# Designing a minibinder for a DUF3168 domain-containing protein

The target is a DUF3168 domain-containing protein from Pectobacteriaceae.

Target sequence: MTEDDIYPLLGKLAHGRVYAYAVPCCDYHAPHQKHPFILFSLSQENNYNASQQLTSQKVTVSADCYAYTVAEARALREQVRAALAVLQPNKTVEYNDFDVEYEKFRMTLEVDVVR

Starting binder sequence: GYAKQIDHALDRLADSDPENRRFKKRIRKESRGYQRQFPRIMDRMNVDDPENFARSIAQFMAIQKEQKKLAAEARRFVIYKANQ

Every structure and every effect on binding described here is a computed prediction, not a measurement.

## Helix 1 and the contacts along target Y95 to V100

Design 1 makes the mutation K4→E in binder helix 1, and the modelled interaction gets weaker than in the starting design. K4 hydrogen-bonds to target S62 and lies against target Y95, whereas with glutamate the binder has no reliable placement. The reversed charge may be unwelcome near the target's acidic E110.

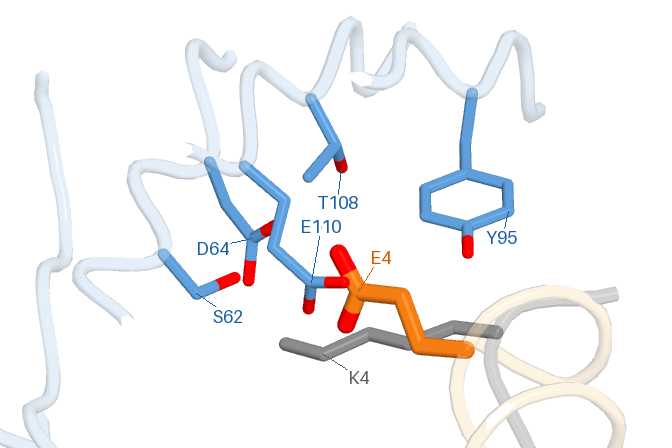
K4→E overlaid on the earlier pose, with the old side chain gray, the new one orange, and target residues including S62, Y95 and E110 blue. Dashes in these pictures mark polar contacts in a single prediction; the discussion ignores those that don't recur across predictions.

Design 2 pairs D7→V in helix 1 with I57→A in helix 3, which also weakens the modelled interaction. Binder D7 both hydrogen-bonds to and rests on target Y95, while I57 touches target F98. Valine cannot make that bond and alanine has little reach, but the new pose is uncertain and neither mutation can be blamed alone.

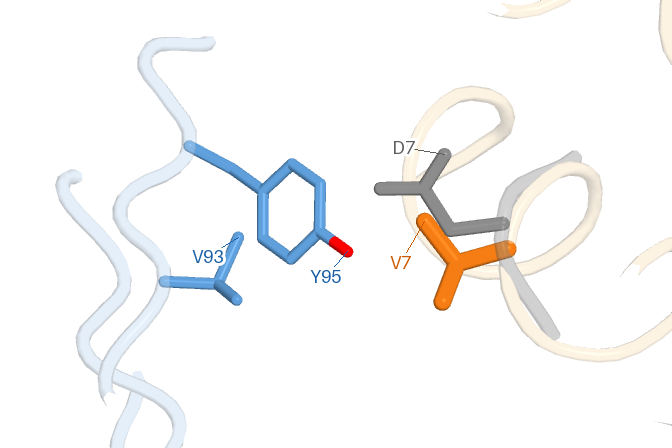
D7→V overlaid on the earlier pose, beside target V93 and Y95.

Design 3 combines Q35→G in helix 2 with M61→A in helix 3, and the modelled interaction stays about the same. Glycine gives up a hydrogen bond to the backbone of target N96, and alanine only grazes target V100, where methionine had packed. Both contacts appear dispensable in this setting, but the mutations are not kept.

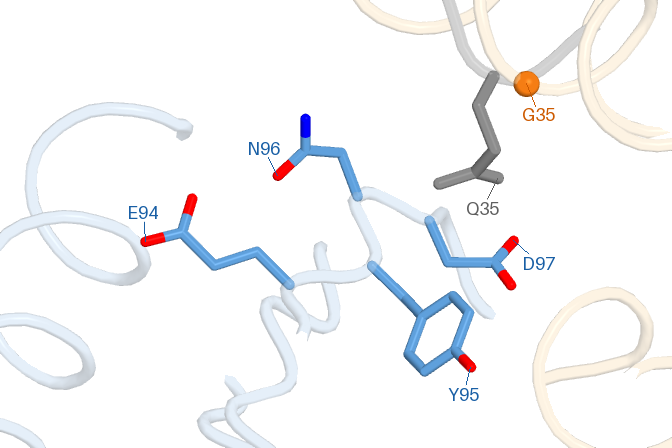
Q35→G beside target E94, Y95, N96 and D97.

With K4→T and D7→E, design 4 has a weaker modelled interaction. Both original side chains meet target Y95, and K4 also reaches target S62. Threonine is shorter than lysine and glutamate longer than aspartate, so either could upset the hydrogen-bond geometry, though there is no dependable pose to confirm this.

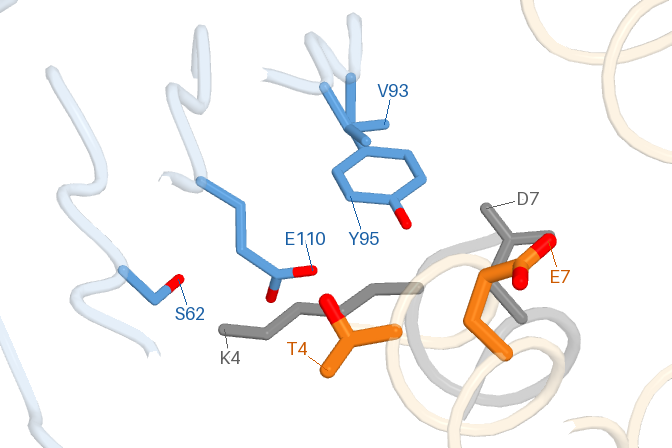
K4→T and D7→E overlaid on the earlier pose, near target S62, Y95 and E110.

Design 5 carries K4→I alone, and again the modelled interaction weakens. The binder's position is uncertain, but isoleucine has no side-chain donor for target S62. Since a neutral replacement suffers as well as an acidic one, the loss of lysine's long, positively charged side chain is a likely common cause. The starting sequence remains the best design so far.

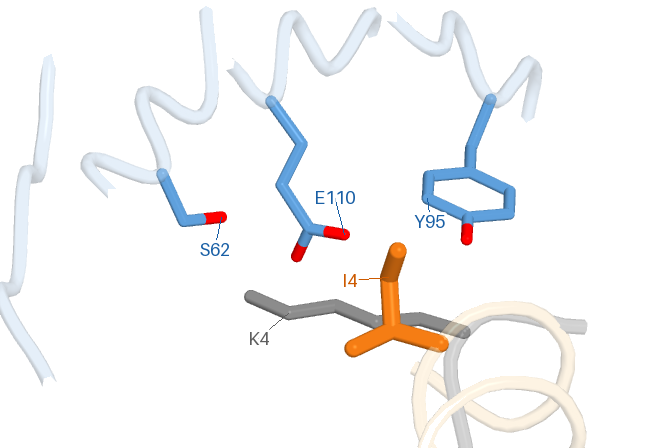
K4→I overlaid on the earlier pose, near target S62, Y95 and E110.

## Around target F98, E103 and F105

Design 6 introduces I57→K in helix 3, and the modelled interaction gets much stronger. Isoleucine offers only packing against target F98; lysine preserves that contact and adds a salt bridge to E103 in a target loop. Its hydrocarbon stem and charged tip seem well matched to an aromatic ring beside an acid. Binder Q35 loses its bond to the target N96 backbone, another sign that this bond is expendable. This becomes the best design so far.

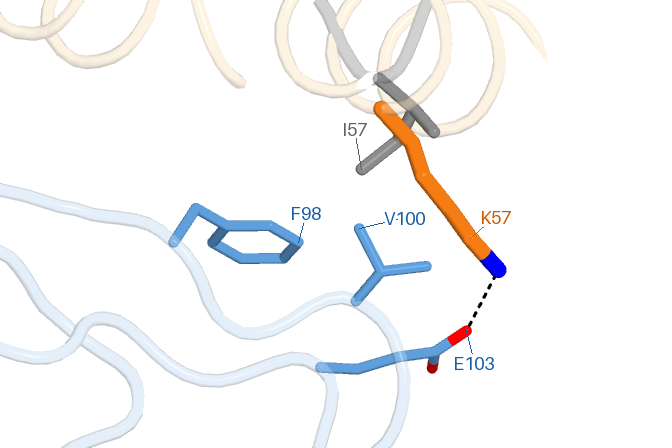
I57→K beside target F98, V100 and E103.

Design 7 adds M45→V in the loop after helix 2, strengthening the modelled interaction further. Both side chains touch target F105, so the visible gains lie elsewhere: binder F38 now meets target D97, and binder V47 meets target Y68. The compact valine may let its neighbours settle closer. V45 is carried forward with K57.

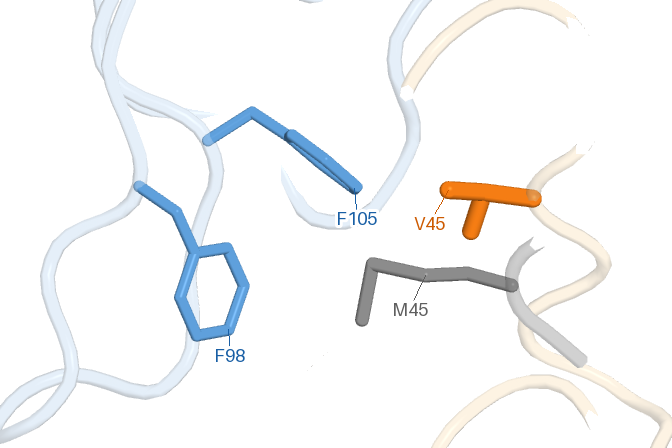
M45→V beside target F98 and F105.

## Target Y95 and the surface facing binder M42 and F53

In design 8, D7→L makes the modelled interaction much weaker than in design 7. Leucine still lies against target Y95 but cannot hydrogen-bond to it, and the return of the bond between binder Q35 and target N96 does not compensate. This suggests that aspartate's polar contact with the tyrosine matters more than a hydrophobic surface here.

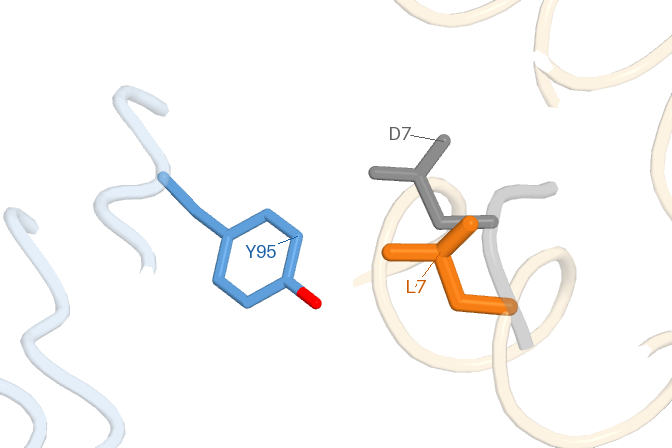
D7→L beside target Y95.

Design 9 joins M42→Y in helix 2 to F53→D in helix 3, and the modelled interaction weakens sharply. M42 sits among target V70, N96, D97, F105 and M107, of which tyrosine keeps only V70. Aspartate abandons the contact that F53 made with target F98. Binder V45 and V47 also part from target F105 and Y68, respectively, and K57 loses its salt bridge, although Q35 regains its hydrogen bond. A bulky ring, a charge in a hydrophobic patch, or both could cause this broad disruption.

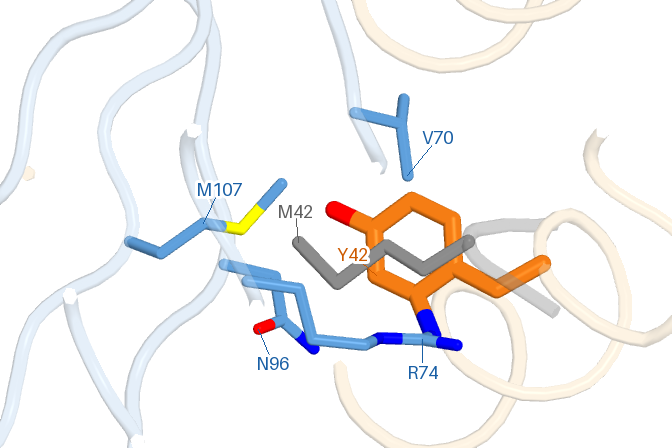
M42→Y with the old binder overlaid on the new pose, near target V70, R74, N96 and M107.

Design 10 makes the single mutation F53→V, giving a much weaker modelled interaction. The phenylalanine rests against target F98, and with valine no trustworthy pose emerges. Hydrophobic character alone seems insufficient; the ring's size may be needed to reach the target or to brace the binder's own helices.

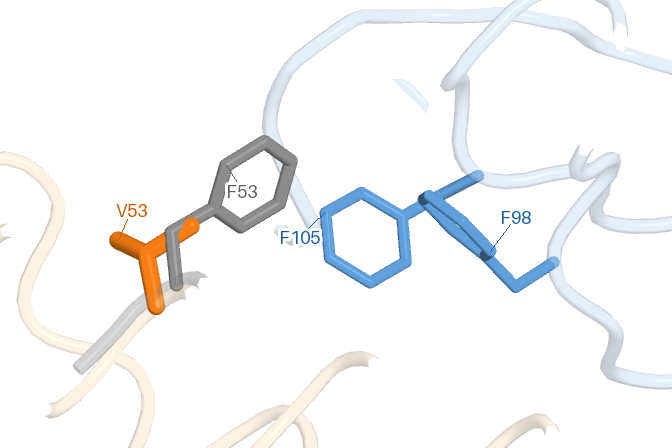
F53→V beside target F98 and F105.

With M42→I in design 11, the modelled interaction again gets much weaker. Isoleucine retains target V70 and F105 but loses N96, D97 and M107, and binder F38 also leaves target N96. A shorter side chain that branches near the backbone probably cannot extend along the strands as methionine does.

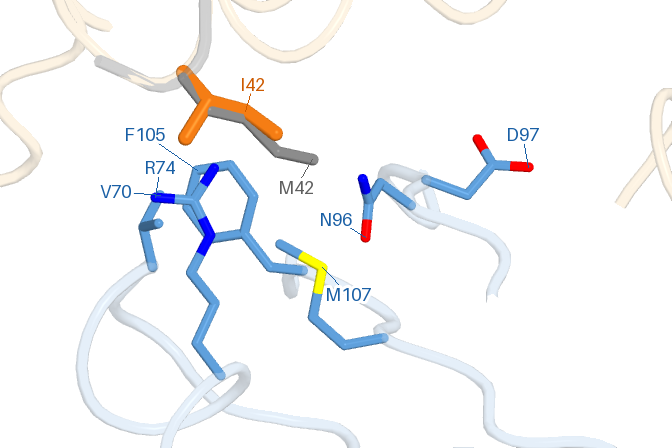
M42→I among target V70, N96, D97, F105 and M107.

Design 12 carries K4→R and leaves the modelled interaction essentially unchanged. Arginine keeps the hydrogen bond to target S62 and the packing against target Y95, and adds a salt bridge to target D64 without evident benefit. Its tolerance fits a preference for a long, positive side chain. Lysine is retained.

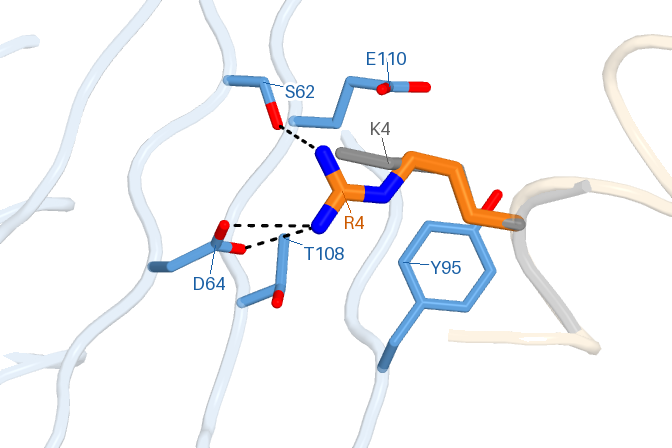
K4→R beside target S62, D64, Y95 and E110.

Design 13, M42→L, greatly weakens the modelled interaction. Like isoleucine, leucine holds only target V70 and F105, and this time binder F38 loses both target N96 and D97. Two hydrophobic residues close to methionine in size thus shed the same contacts, which points to its unbranched shape and flexibility as the useful properties.

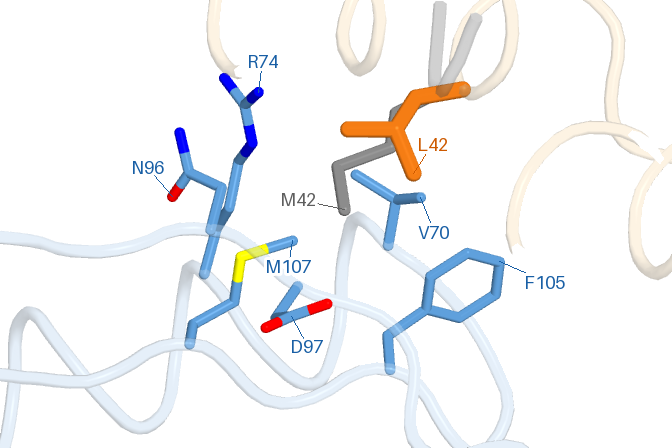
M42→L among target V70, N96, D97, F105 and M107.

Design 14 combines G1→S at the binder's N terminus with M42→K, and the modelled interaction is far weaker. G1 only brushes target D97 and R106, while M42 is extensively packed. Lysine is unbranched too, but would bring a charge toward target F105 and M107. That is a plausible cause, although the pose is unreliable and the mutations are not separated. Design 7 remains the best design so far.

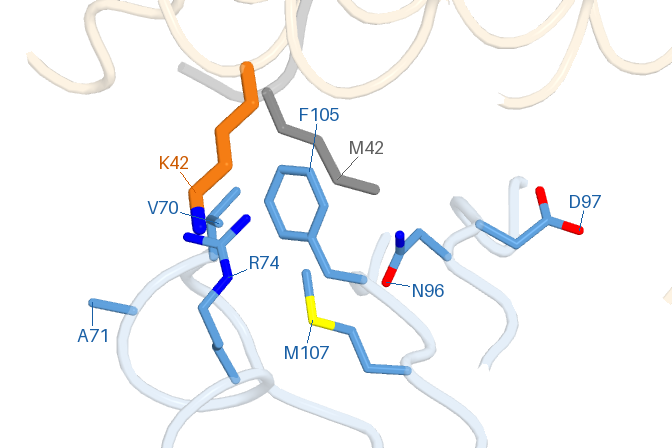
M42→K overlaid on the earlier pose, near target V70, R74, F105 and M107.

## Target N96 and the loops bearing Y68 and V100

Design 15 brings together P39→N in helix 2 and M61→V in helix 3, and the modelled interaction gets stronger. Proline scarcely reaches target N96, whereas asparagine hydrogen-bonds to it; valine maintains methionine's contact with target V100. Binder F38 gains packing with target F98, and K57 with target E103, while M42 lets go of target V70 and V47 of target Y68. The new bond, the removal of a helical proline or the smaller valine could each help. Both mutations are carried forward in the new best design so far.

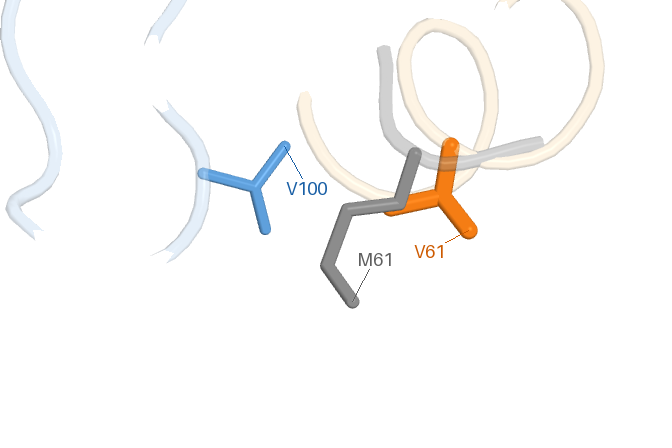
M61→V beside target V100.

In design 16, A3→F in helix 1 and V47→W in the loop make the modelled interaction much weaker. Phenylalanine touches target Y95 just as alanine does, and tryptophan adds target Y68 and T69 to valine's contact with F105. Other contacts shift: binder M42 trades target D97 for V70, binder K57 trades target F98 for V100, and binder F53 picks up target E103. Extra bulk at either site may push the binder out of its better fit, despite the added contacts.

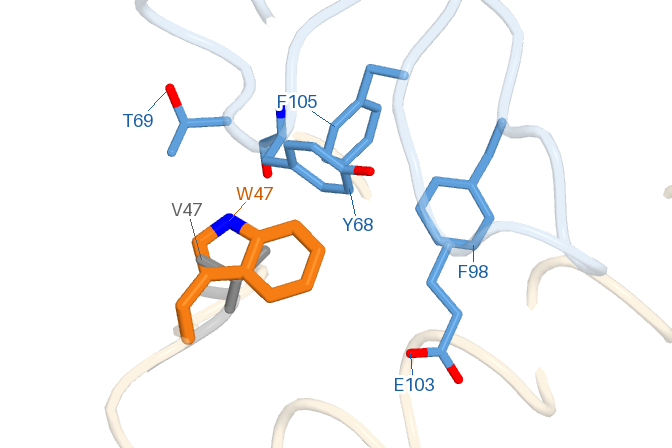
V47→W beside target Y68, T69 and F105.

Design 17 makes the mutation K57→R, and the modelled interaction holds about level with design 15. Arginine preserves the salt bridge to target E103 and exchanges lysine's packing against target F98 and E103 for a hydrogen bond to the target V100 backbone. Binder F53 also comes to touch E103. The shared salt bridge suggests that positive charge is the main requirement, and K57 stays.

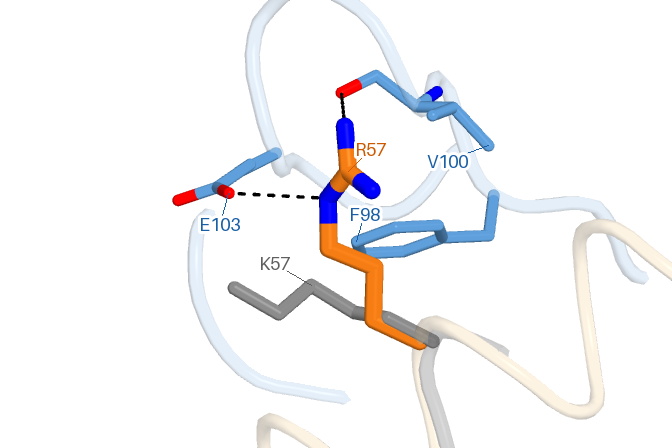
K57→R beside target F98, V100 and E103.

## Binder helix 2 and the C-terminal part of helix 3

Design 18 pairs M42→N with Q64→G, and the modelled interaction becomes much weaker. In the best design so far, M42 lies against target D97, F105 and M107, and binder Q64 hydrogen-bonds to the backbone of target F98. Asparagine is short and polar, while glycine removes the bonding side chain and may loosen helix 3. The variant cannot be placed reliably, and each mutation's share is unknown.

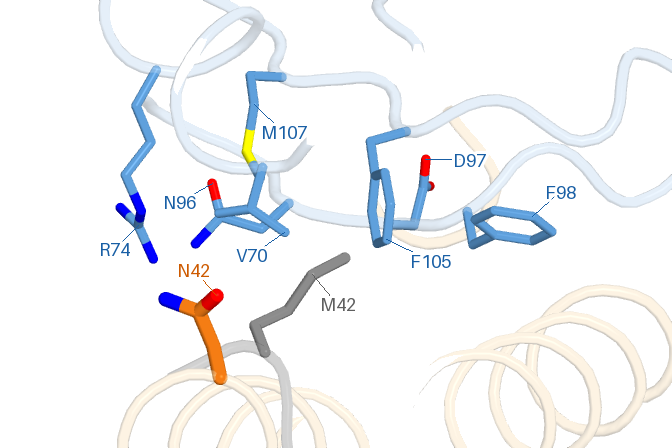
M42→N with target D97, F98, F105 and M107.

Design 19 carries R75→E in helix 3, with no appreciable change in the modelled interaction. Neither side chain makes a lasting contact with the target, which probably explains why reversing the charge matters so little. The mutation is not kept.

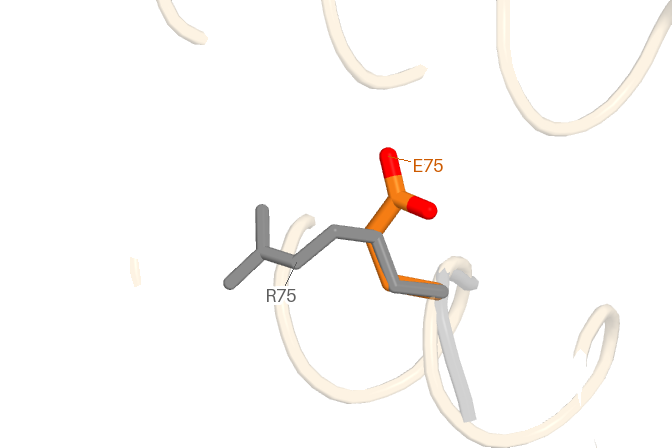
R75→E, with no target residue near enough to be drawn.

## The whole interface

Design 15 is the best overall. It carries P39→N, M45→V, I57→K and M61→V, and its modelled interaction is much stronger than that of the starting design.

Final binder sequence: GYAKQIDHALDRLADSDPENRRFKKRIRKESRGYQRQFNRIMDRVNVDDPENFARSKAQFVAIQKEQKKLAAEARRFVIYKANQ

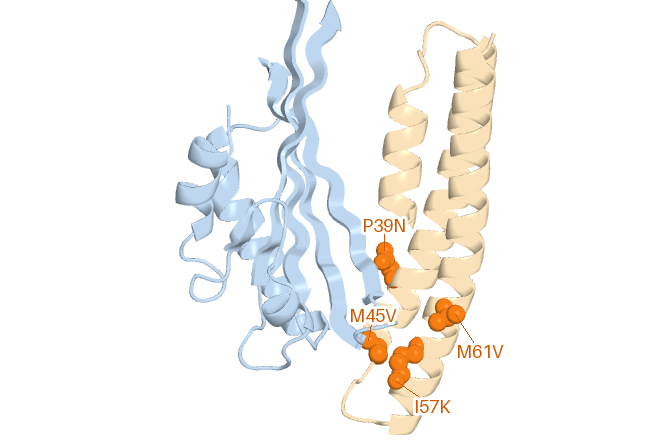
The final complex, with the target pale blue, the binder pale orange, and side chains that differ from the start as orange spheres.

The predictions favor a closely fitted hydrophobic patch over target F98, F105 and M107, supplied by binder F38, M42, V45, V47, F53 and F60. Methionine is strongly preferred to isoleucine or leucine at position 42, as is phenylalanine to valine at 53. At 45, the smaller valine does better than methionine. F38 and F60 are never varied, so their importance is inferred from contacts alone.

Around that patch, the predictions favor specific polar partners. Binder position 57 wants a long, positive side chain for target E103, position 4 wants lysine or arginine near target S62 and Y95, and position 7 wants aspartate's hydrogen bond to Y95. N39 and V61, facing target N96 and V100, are supported as a pair. The final model also has binder K4 and H8 engaging target E110, binder D43 forming a salt bridge with target R74, and binder Q64 bonding to the target F98 backbone, although none of these contacts is tested in isolation.

The predictions argue against acidic or purely hydrophobic residues at binder position 4, hydrophobic replacements at 7, branched side chains at 42 and a smaller side chain at 53. On the less direct evidence of paired mutations, they also disfavor charged or polar residues at 42 and 53, and large aromatic rings placed at 3 and 47 together.